Interviewer: A leucine on one helix of our target, a cytoplasmic protein from Thermotogae, sits among the greasy side chains of a nanobody binder.

The target sequence is: MERVIVTIEASMEGTVDNFLLMRHRDVEYLKEALVTDDFERMMEIVKNLNNEGRCCGFDFIASIGTKLFAAASEKNKLAAEICVDLFSWYMTRIRTEVFGE

The starting nanobody is: QVQLVETGGGLVQTGGSLRLSCKASGRTSGIVTVGWFRQAPGKERDFVAKIIPLLERITYADSVKGRFTISRDNASNMVYLLMNNLKPEDTAVYYCAAIVSNLPRGTRPSEYDYWGQGTQVTVSS

Here is the predicted structure of the unmutated complex.
């Protein structure tokens, strides 16, 4: 299975690492929210993810955030489960590499 | 509480090699980042290397790139620093340190929550 390689500038390494660690926690919290049908919590977790994902160079995460927010706002559990599974899967595939490394 | 214990220091000739070990014990499940720092006499603690296992991130100080290798054994909670091509300038007390927060910015000593007691490395000419 292929990894998703994202190349980053050295000056962004700490910011990107913090962003990704927070997203790993988001996936865990979203899985909890799915179990309890807590759609408002799902929306709260991902409400800024579109902007934060784009700012850090992770357009696919930003897209997942937008889709998950919409699914949760409609209380569409099946769509929310699919988005959370995709988010979880994607987080296991990301590897970042610093320019010239 | 997390306890860190370094081993593997000693006296070595210029050009030689040493492997330092850091054993973590206690509440280790919360550890996000493990780093190595060193402190020469009369100097501040300087960053050497870090590892963030969840991200597969390894970072080295420029002065040790290509000579030092950090690695982790997931099963044993051991982190290693393999030091090759040692120079007199590498002489220092080496410290293992850990971050348990979610904000692993990771090269300043003030960012690390737990510290070992240190192990002396002396490189002679």
């Amino acid at each position: 299975m292929e990894r998703v390689i994202v190349t980053i500038e050295a000056s962004m390494e700490g910011t990107v690492d913090n962003f990704l660690l927070m997203r790993h926690r988001d996936v865990e919290y979203l899985k909890e929210a799915l179990v309890t049908d807590d759609f408002e919590r799902m929306m709260e977790i991902v409400k800024n993810l579109n902007n934060e994902g784009r700012c850090c160079g992770f357009d696919f995460i930003a897209s997942i955030g937008t889709k998950l927010f919409a699914a949760a706002s409609e209380k569409n559990k099946l769509a929310a489960e699919i988005c959370v599974d995709l988010f979880s899967w994607y987080m296991t595939r990301i590897r970042t590499e610093v320019f010239g490394e | 509480q997390v306890q860190l214990v370094e081993t593997g220091g000693g006296l070595v000739q210029t050009g030689g090699s040493l492997r330092l070990s850091c054993k973590a014990s206690g509440r280790t499940s919360g550890i996000v980042t493990v780093g190595w720092f060193r402190q020469a006499p009369g100097k501040e603690r300087d960053f050497v290397a870090k590892i963030i296992p969840l991200l597969e991130r390894i970072t080295y100080a420029d002065s040790v790139k290509g000579r030092f290798t950090i690695s982790r054994d997931n099963a044993s909670n051991m982190v290693y620093l393999l030091m090759n091509n040692l120079k007199p300038e590498d002489t220092a007390v080496y410290y293992c340190a850990a971050i348990v927060s979610n904000l692993p910015r990771g090269t300043r000593p003030s960012e690390y929550d737990y510290w070992g007691q240190g192990t002396q490395v002396t490189v002679s000419s």

What surrounds that leucine?

Designer: Numbering each chain sequentially, without an antibody scheme, it is target Leu21, and it meets binder Val32 from CDR1 and Ile52, Leu54 and Leu55 from CDR2. Nearby, binder Arg57 forms salt bridges with target Glu13 and Asp17. All structures and binding outcomes here are computed predictions, not measurements.

Interviewer: How does the binder fare with Ile52Trp in CDR2 and Leu103Tyr in CDR3?

Designer: It underperforms the start by a wide margin in silico. Ile52 rests against target Asp17 and Leu21, while Leu103 only grazes target Asn18. The variant cannot be placed reliably; tryptophan may be too bulky, but either change could be responsible.

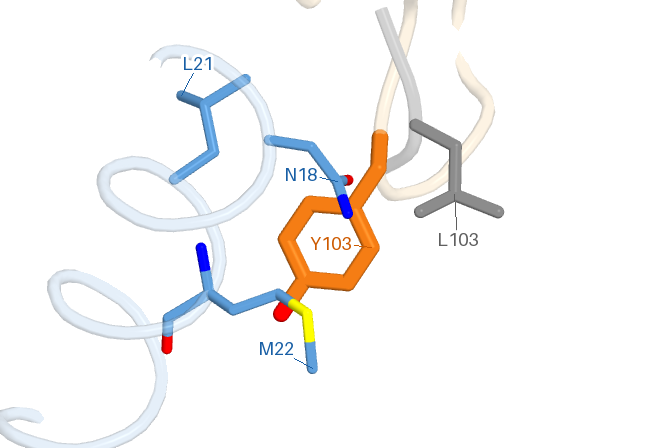
Leu103Tyr laid onto the earlier pose, with the old side chain gray, the new one orange and target Asn18, Leu21 and Met22 blue. Only one of the repeated predictions is pictured each time, with dashes for its possible hydrogen bonds; the text follows the consensus of the predictions, so the two can differ.

Interviewer: What about Leu55Phe and Thr59Glu, both in CDR2?

Designer: They bring a large predicted loss against the start. Leu55 nestles against target Asp17, Leu20 and Leu21, and Thr59 hydrogen bonds to target Glu13. Without a dependable structure, I can only infer that the ring crowds its site or the glutamates repel.

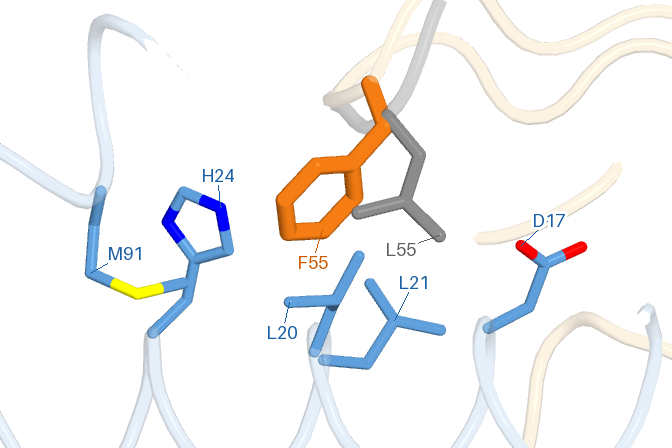
Leu55Phe laid onto the earlier pose, beside target Asp17, Leu20, Leu21 and His24.

Interviewer: And Thr59Arg with Leu103Phe?

Designer: This variant outperforms the start in silico and becomes the best design so far. Arg59 replaces the hydrogen bond to target Glu13 with a salt bridge. Phe103 spreads over target Asn18, Leu21, Met22 and Arg25, adding a backbone hydrogen bond with Asn18. Charge pairing and extra burial may both help, although binder Lys65 loses its salt bridge to target Glu101.

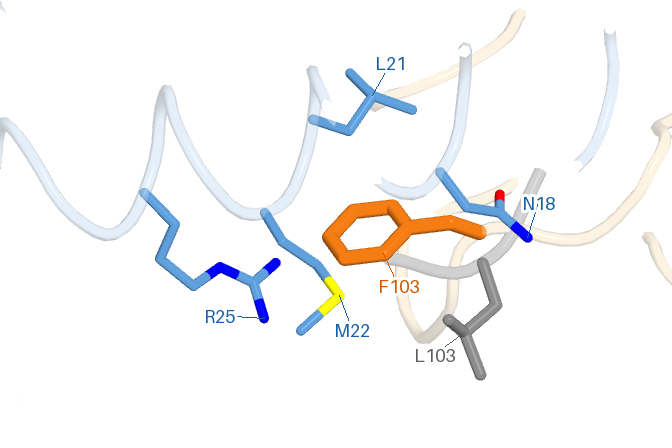
Leu103Phe with target Asn18, Leu21, Met22 and Arg25.

Interviewer: Carrying both forward, what do Glu56Leu in CDR2 and Arg105Tyr in CDR3 do?

Designer: They come out far behind in the prediction. Glu56 forms salt bridges with target Arg3 and Arg95, which leucine merely brushes. Tyr105 lies against target Gly14 just as arginine does, so the lost charge pairs are a plausible contributor.

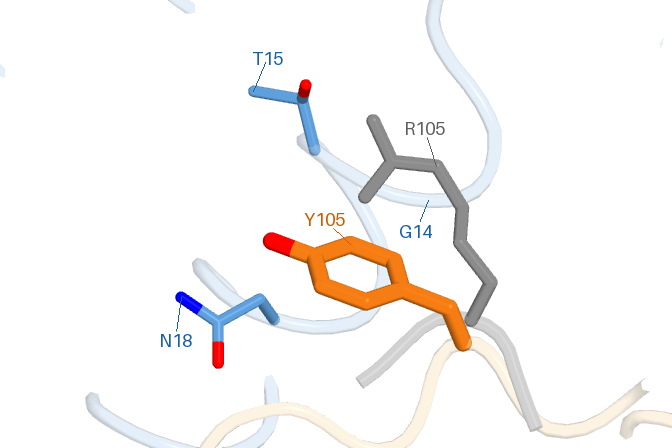
Arg105Tyr near target Gly14, Thr15 and Asn18.

Interviewer: How about Leu54Ser with Phe103Gln?

Designer: The predicted loss is large. Leu54 covers target Leu21 and His24, and Phe103 also reaches Leu21. Polar replacements probably sacrifice hydrophobic burial, though the variant's contacts are uncertain.

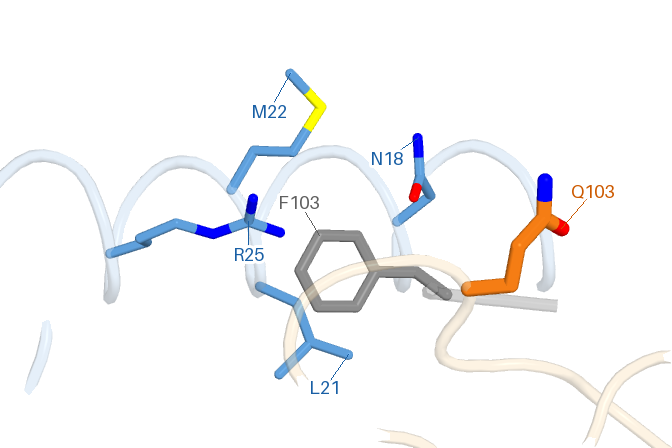
Phe103Gln with target Asn18, Leu21, Met22 and Arg25.

Interviewer: Suppose the changes are Ile52Asn and Arg59Trp?

Designer: That variant falls far behind the best design so far in the prediction. It removes a nonpolar partner of target Leu21 and a positive partner of target Glu13. Either could matter, and no trustworthy arrangement emerges to show what replaces them.

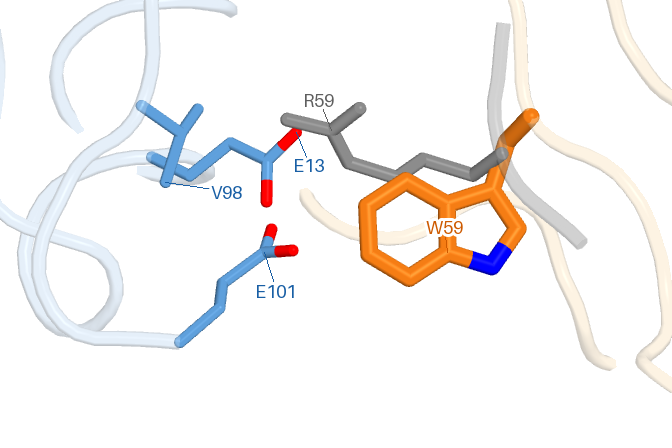
Arg59Trp near target Glu13, Val98 and Glu101.

Interviewer: What happens with Val32Asp and Arg57Ser?

Designer: They underperform heavily in silico. Arg57 lies along target Glu13, pairs with Asp17 and hydrogen bonds to Thr96, including its backbone; serine scarcely reaches the two acids. Asp32 still touches target Leu21, but a charge presumably suits that surface poorly. Binder Phe103 also loses much of its packing.

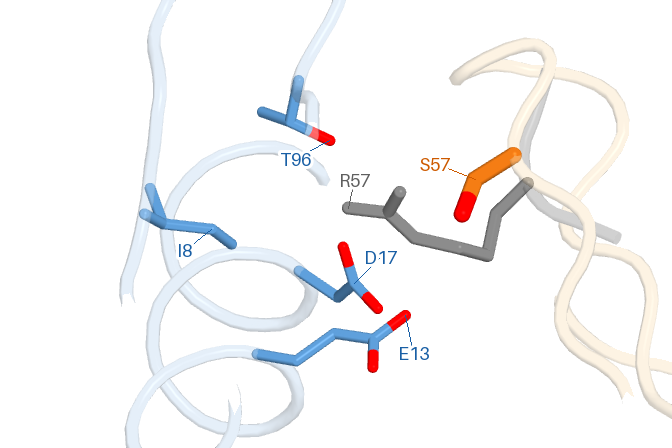
Arg57Ser with target Ile8, Glu13, Asp17 and Thr96.

Interviewer: And Ile52Val together with Leu55Ser?

Designer: A large predicted loss follows. Both changes shrink side chains that meet target Leu21, and Leu55 also covers target Asp17 and Leu20. The hydrophobic cluster may be hollowed out, but the model settles on no clear binding position.

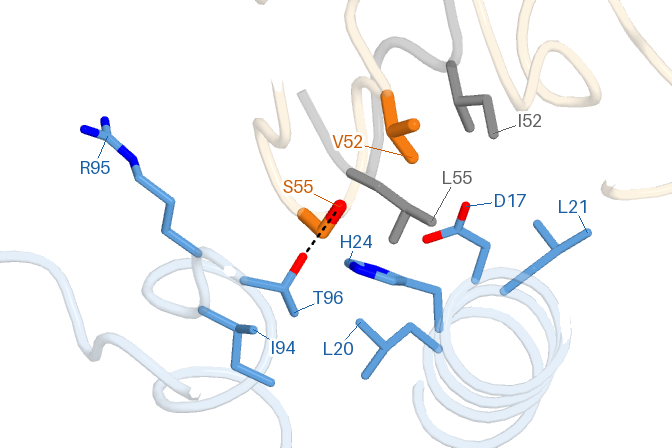
Leu55Ser and Ile52Val near target Asp17, Leu20, Leu21 and His24.

Interviewer: What does Glu56Leu do alongside the reversion Phe103Leu?

Designer: The pair comes out behind in the prediction. Leu56 leans on target Arg95 but cannot form salt bridges, and Leu103 keeps only target Leu21 among the ring's partners. Both changes give up contacts, so neither takes sole blame.

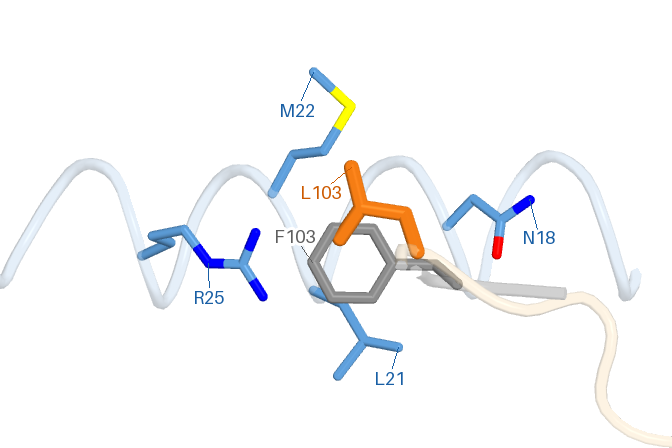
Phe103Leu with target Asn18, Leu21, Met22 and Arg25.

Interviewer: How do Leu54Asn and Arg105Ile fare?

Designer: They underperform by a long way in silico. Leu54 contacts target Leu21 and His24, and Arg105 contacts target Gly14; the replacements cannot be located with confidence. As with serine, a polar residue at binder position 54 may fit poorly, though neither appears alone.

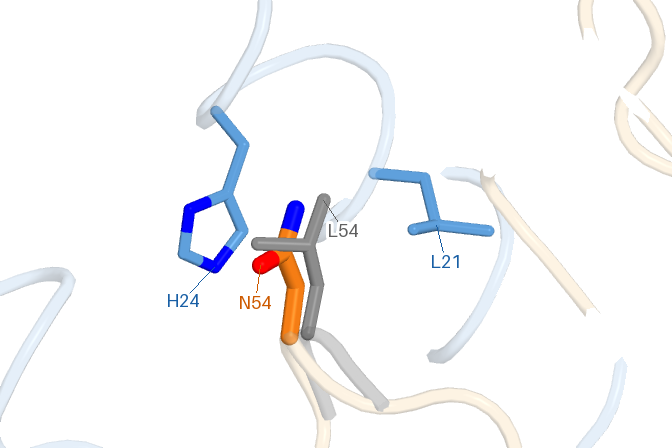
Leu54Asn beside target Leu21 and His24.

Interviewer: What about Leu55Ile with Pro104Asp in CDR3?

Designer: That is a predicted gain, and both changes join the best design so far. Ile55 keeps target Asp17, Leu20 and Leu21 as partners. Asp104 makes a backbone hydrogen bond with target Asn18, which proline only skims, perhaps because removing the ring frees the backbone. Binder Leu54 gains a backbone hydrogen bond with target His24, and binder Arg59 a salt bridge with target Glu101, while Phe103 leaves target Arg25. The credit cannot be divided between the changes.

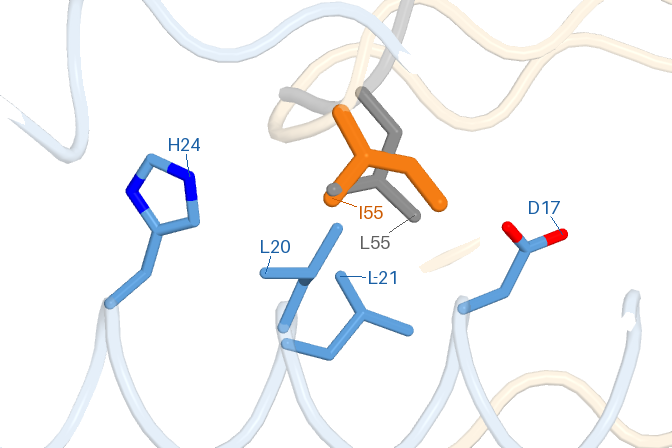
Leu55Ile with target Asp17, Leu20, Leu21 and His24.

Interviewer: From there, what comes of Arg59Met and Asp104Ser?

Designer: The prediction puts them far behind. Methionine is long but uncharged, so the salt bridges to target Glu13 and Glu101 disappear, and Ser104 loses the bond with target Asn18. Neither holds a lasting contact, which likely explains the drop.

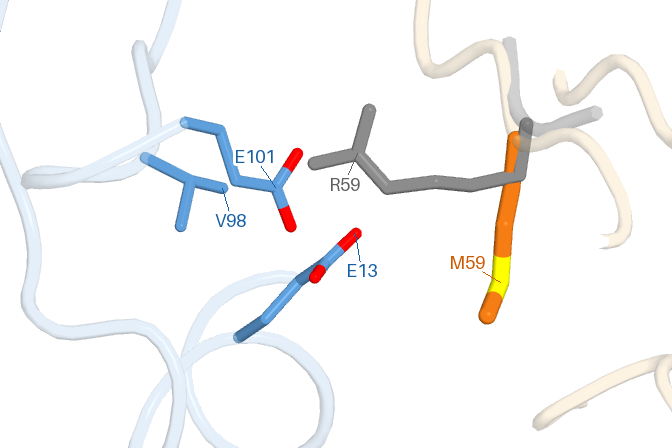
Arg59Met near target Glu13, Val98 and Glu101.

Interviewer: And Arg57Thr with Phe103Leu?

Designer: They produce a large predicted loss. Threonine is neutral and probably too short to link target Asp17 and Thr96, while leucine offers target Asn18 and Met22 less surface. That rests on the old contacts, since the new complex is unresolved.

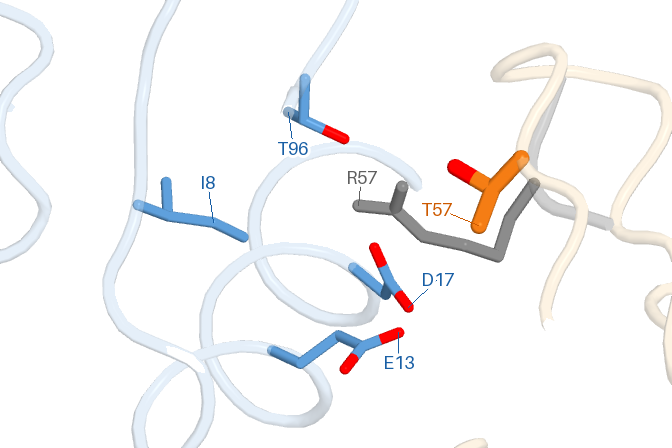
Arg57Thr with target Ile8, Glu13, Asp17 and Thr96.

Interviewer: What if Ile55Leu accompanies Phe103Asn?

Designer: The variant underperforms in silico. Leu55 retains the same target partners, but Asn103 loses the packing against target Asn18 and Met22, only brushing the former. Binder Leu54's hydrogen bond with target His24 also goes, so the missing ring may be just part of the cause.

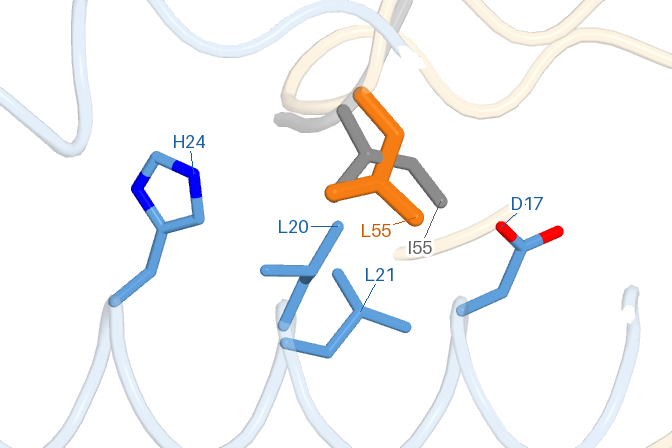
Ile55Leu with target Asp17, Leu20, Leu21 and His24.

Interviewer: How about Arg57Lys and Asp104Leu?

Designer: They come out far behind in the prediction. Lysine pairs with target Glu13 and Asp17 and still hydrogen bonds to Thr96, but lacks arginine's bond to that residue's backbone. Leu104 trades a hydrogen bond for packing against target Gly14 and Asn18. The lost bonds may matter, but the contacts do not fully explain so large a drop.

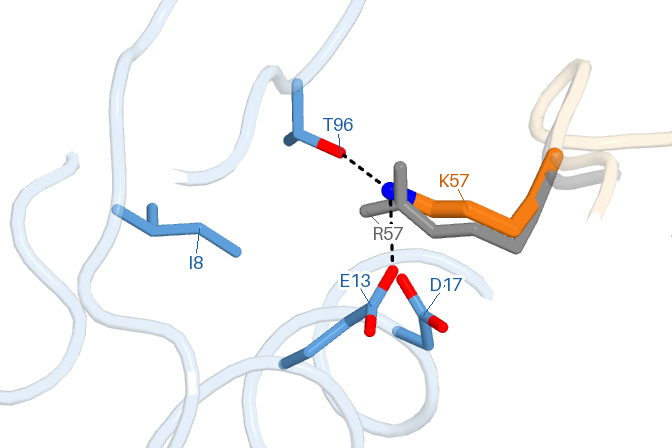
Arg57Lys with target Ile8, Glu13, Asp17 and Thr96.

Interviewer: What do Ile52Lys and Glu56Tyr give?

Designer: They give a large predicted loss. Lysine brings a charge where Ile52 meets target Leu21, and tyrosine cannot keep Glu56's salt bridge with target Arg3. Both are plausible costs, though there is no reliable geometry to check.

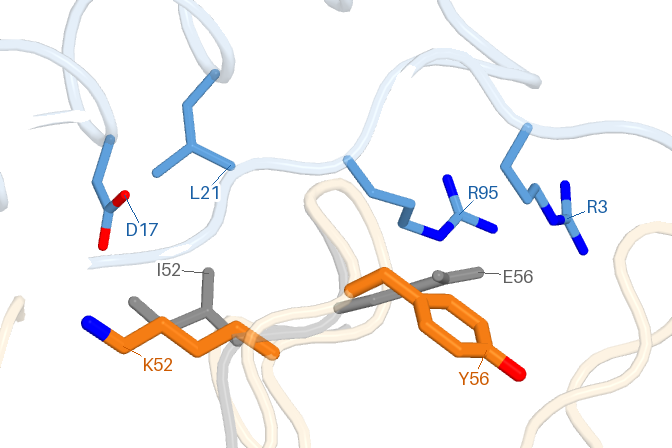
Ile52Lys and Glu56Tyr near target Arg3, Asp17, Leu21 and Arg95.

Interviewer: Which design is best overall?

Designer: The one carrying Leu55Ile, Thr59Arg, Leu103Phe and Pro104Asp. It far outperforms the start in silico, and its interface is confidently predicted.

Its sequence is: QVQLVETGGGLVQTGGSLRLSCKASGRTSGIVTVGWFRQAPGKERDFVAKIIPLIERIRYADSVKGRFTISRDNASNMVYLLMNNLKPEDTAVYYCAAIVSNFDRGTRPSEYDYWGQGTQVTVSS

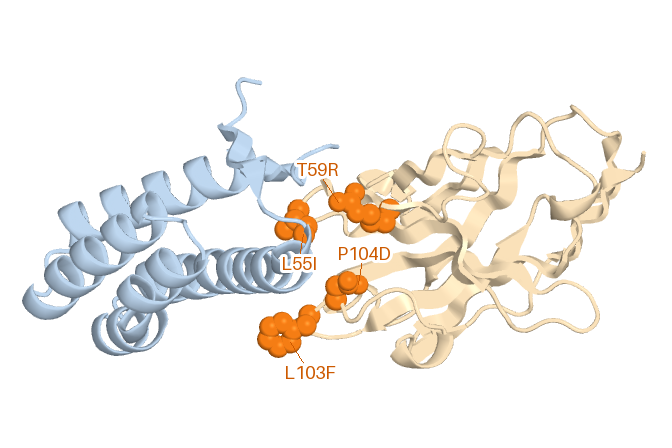
The whole final complex, with the target pale blue, the binder pale orange and side chains that differ from the start as orange spheres.

Interviewer: So what does this target want from a binder?

Designer: The changes come in pairs, so preferences at single positions are inferences. The predictions favor aliphatic side chains around target Leu21, supplied by binder Val32, Ile52, Leu54 and Ile55. Beside that cluster they favor complementary charges: binder Glu56 for target Arg3, Arg59 for target Glu13 and Glu101, and Arg57 for target Asp17, with hydrogen bonds to Thr96 as well. In CDR3, they favor phenylalanine at 103 against target Asn18 and Met22, and aspartate at 104 with its backbone hydrogen bond to Asn18. They argue against polar, charged or bulky aromatic residues in the aliphatic cluster, neutralizing the charge pairs, giving up the ring at 103, or replacing binder Arg57, even with lysine.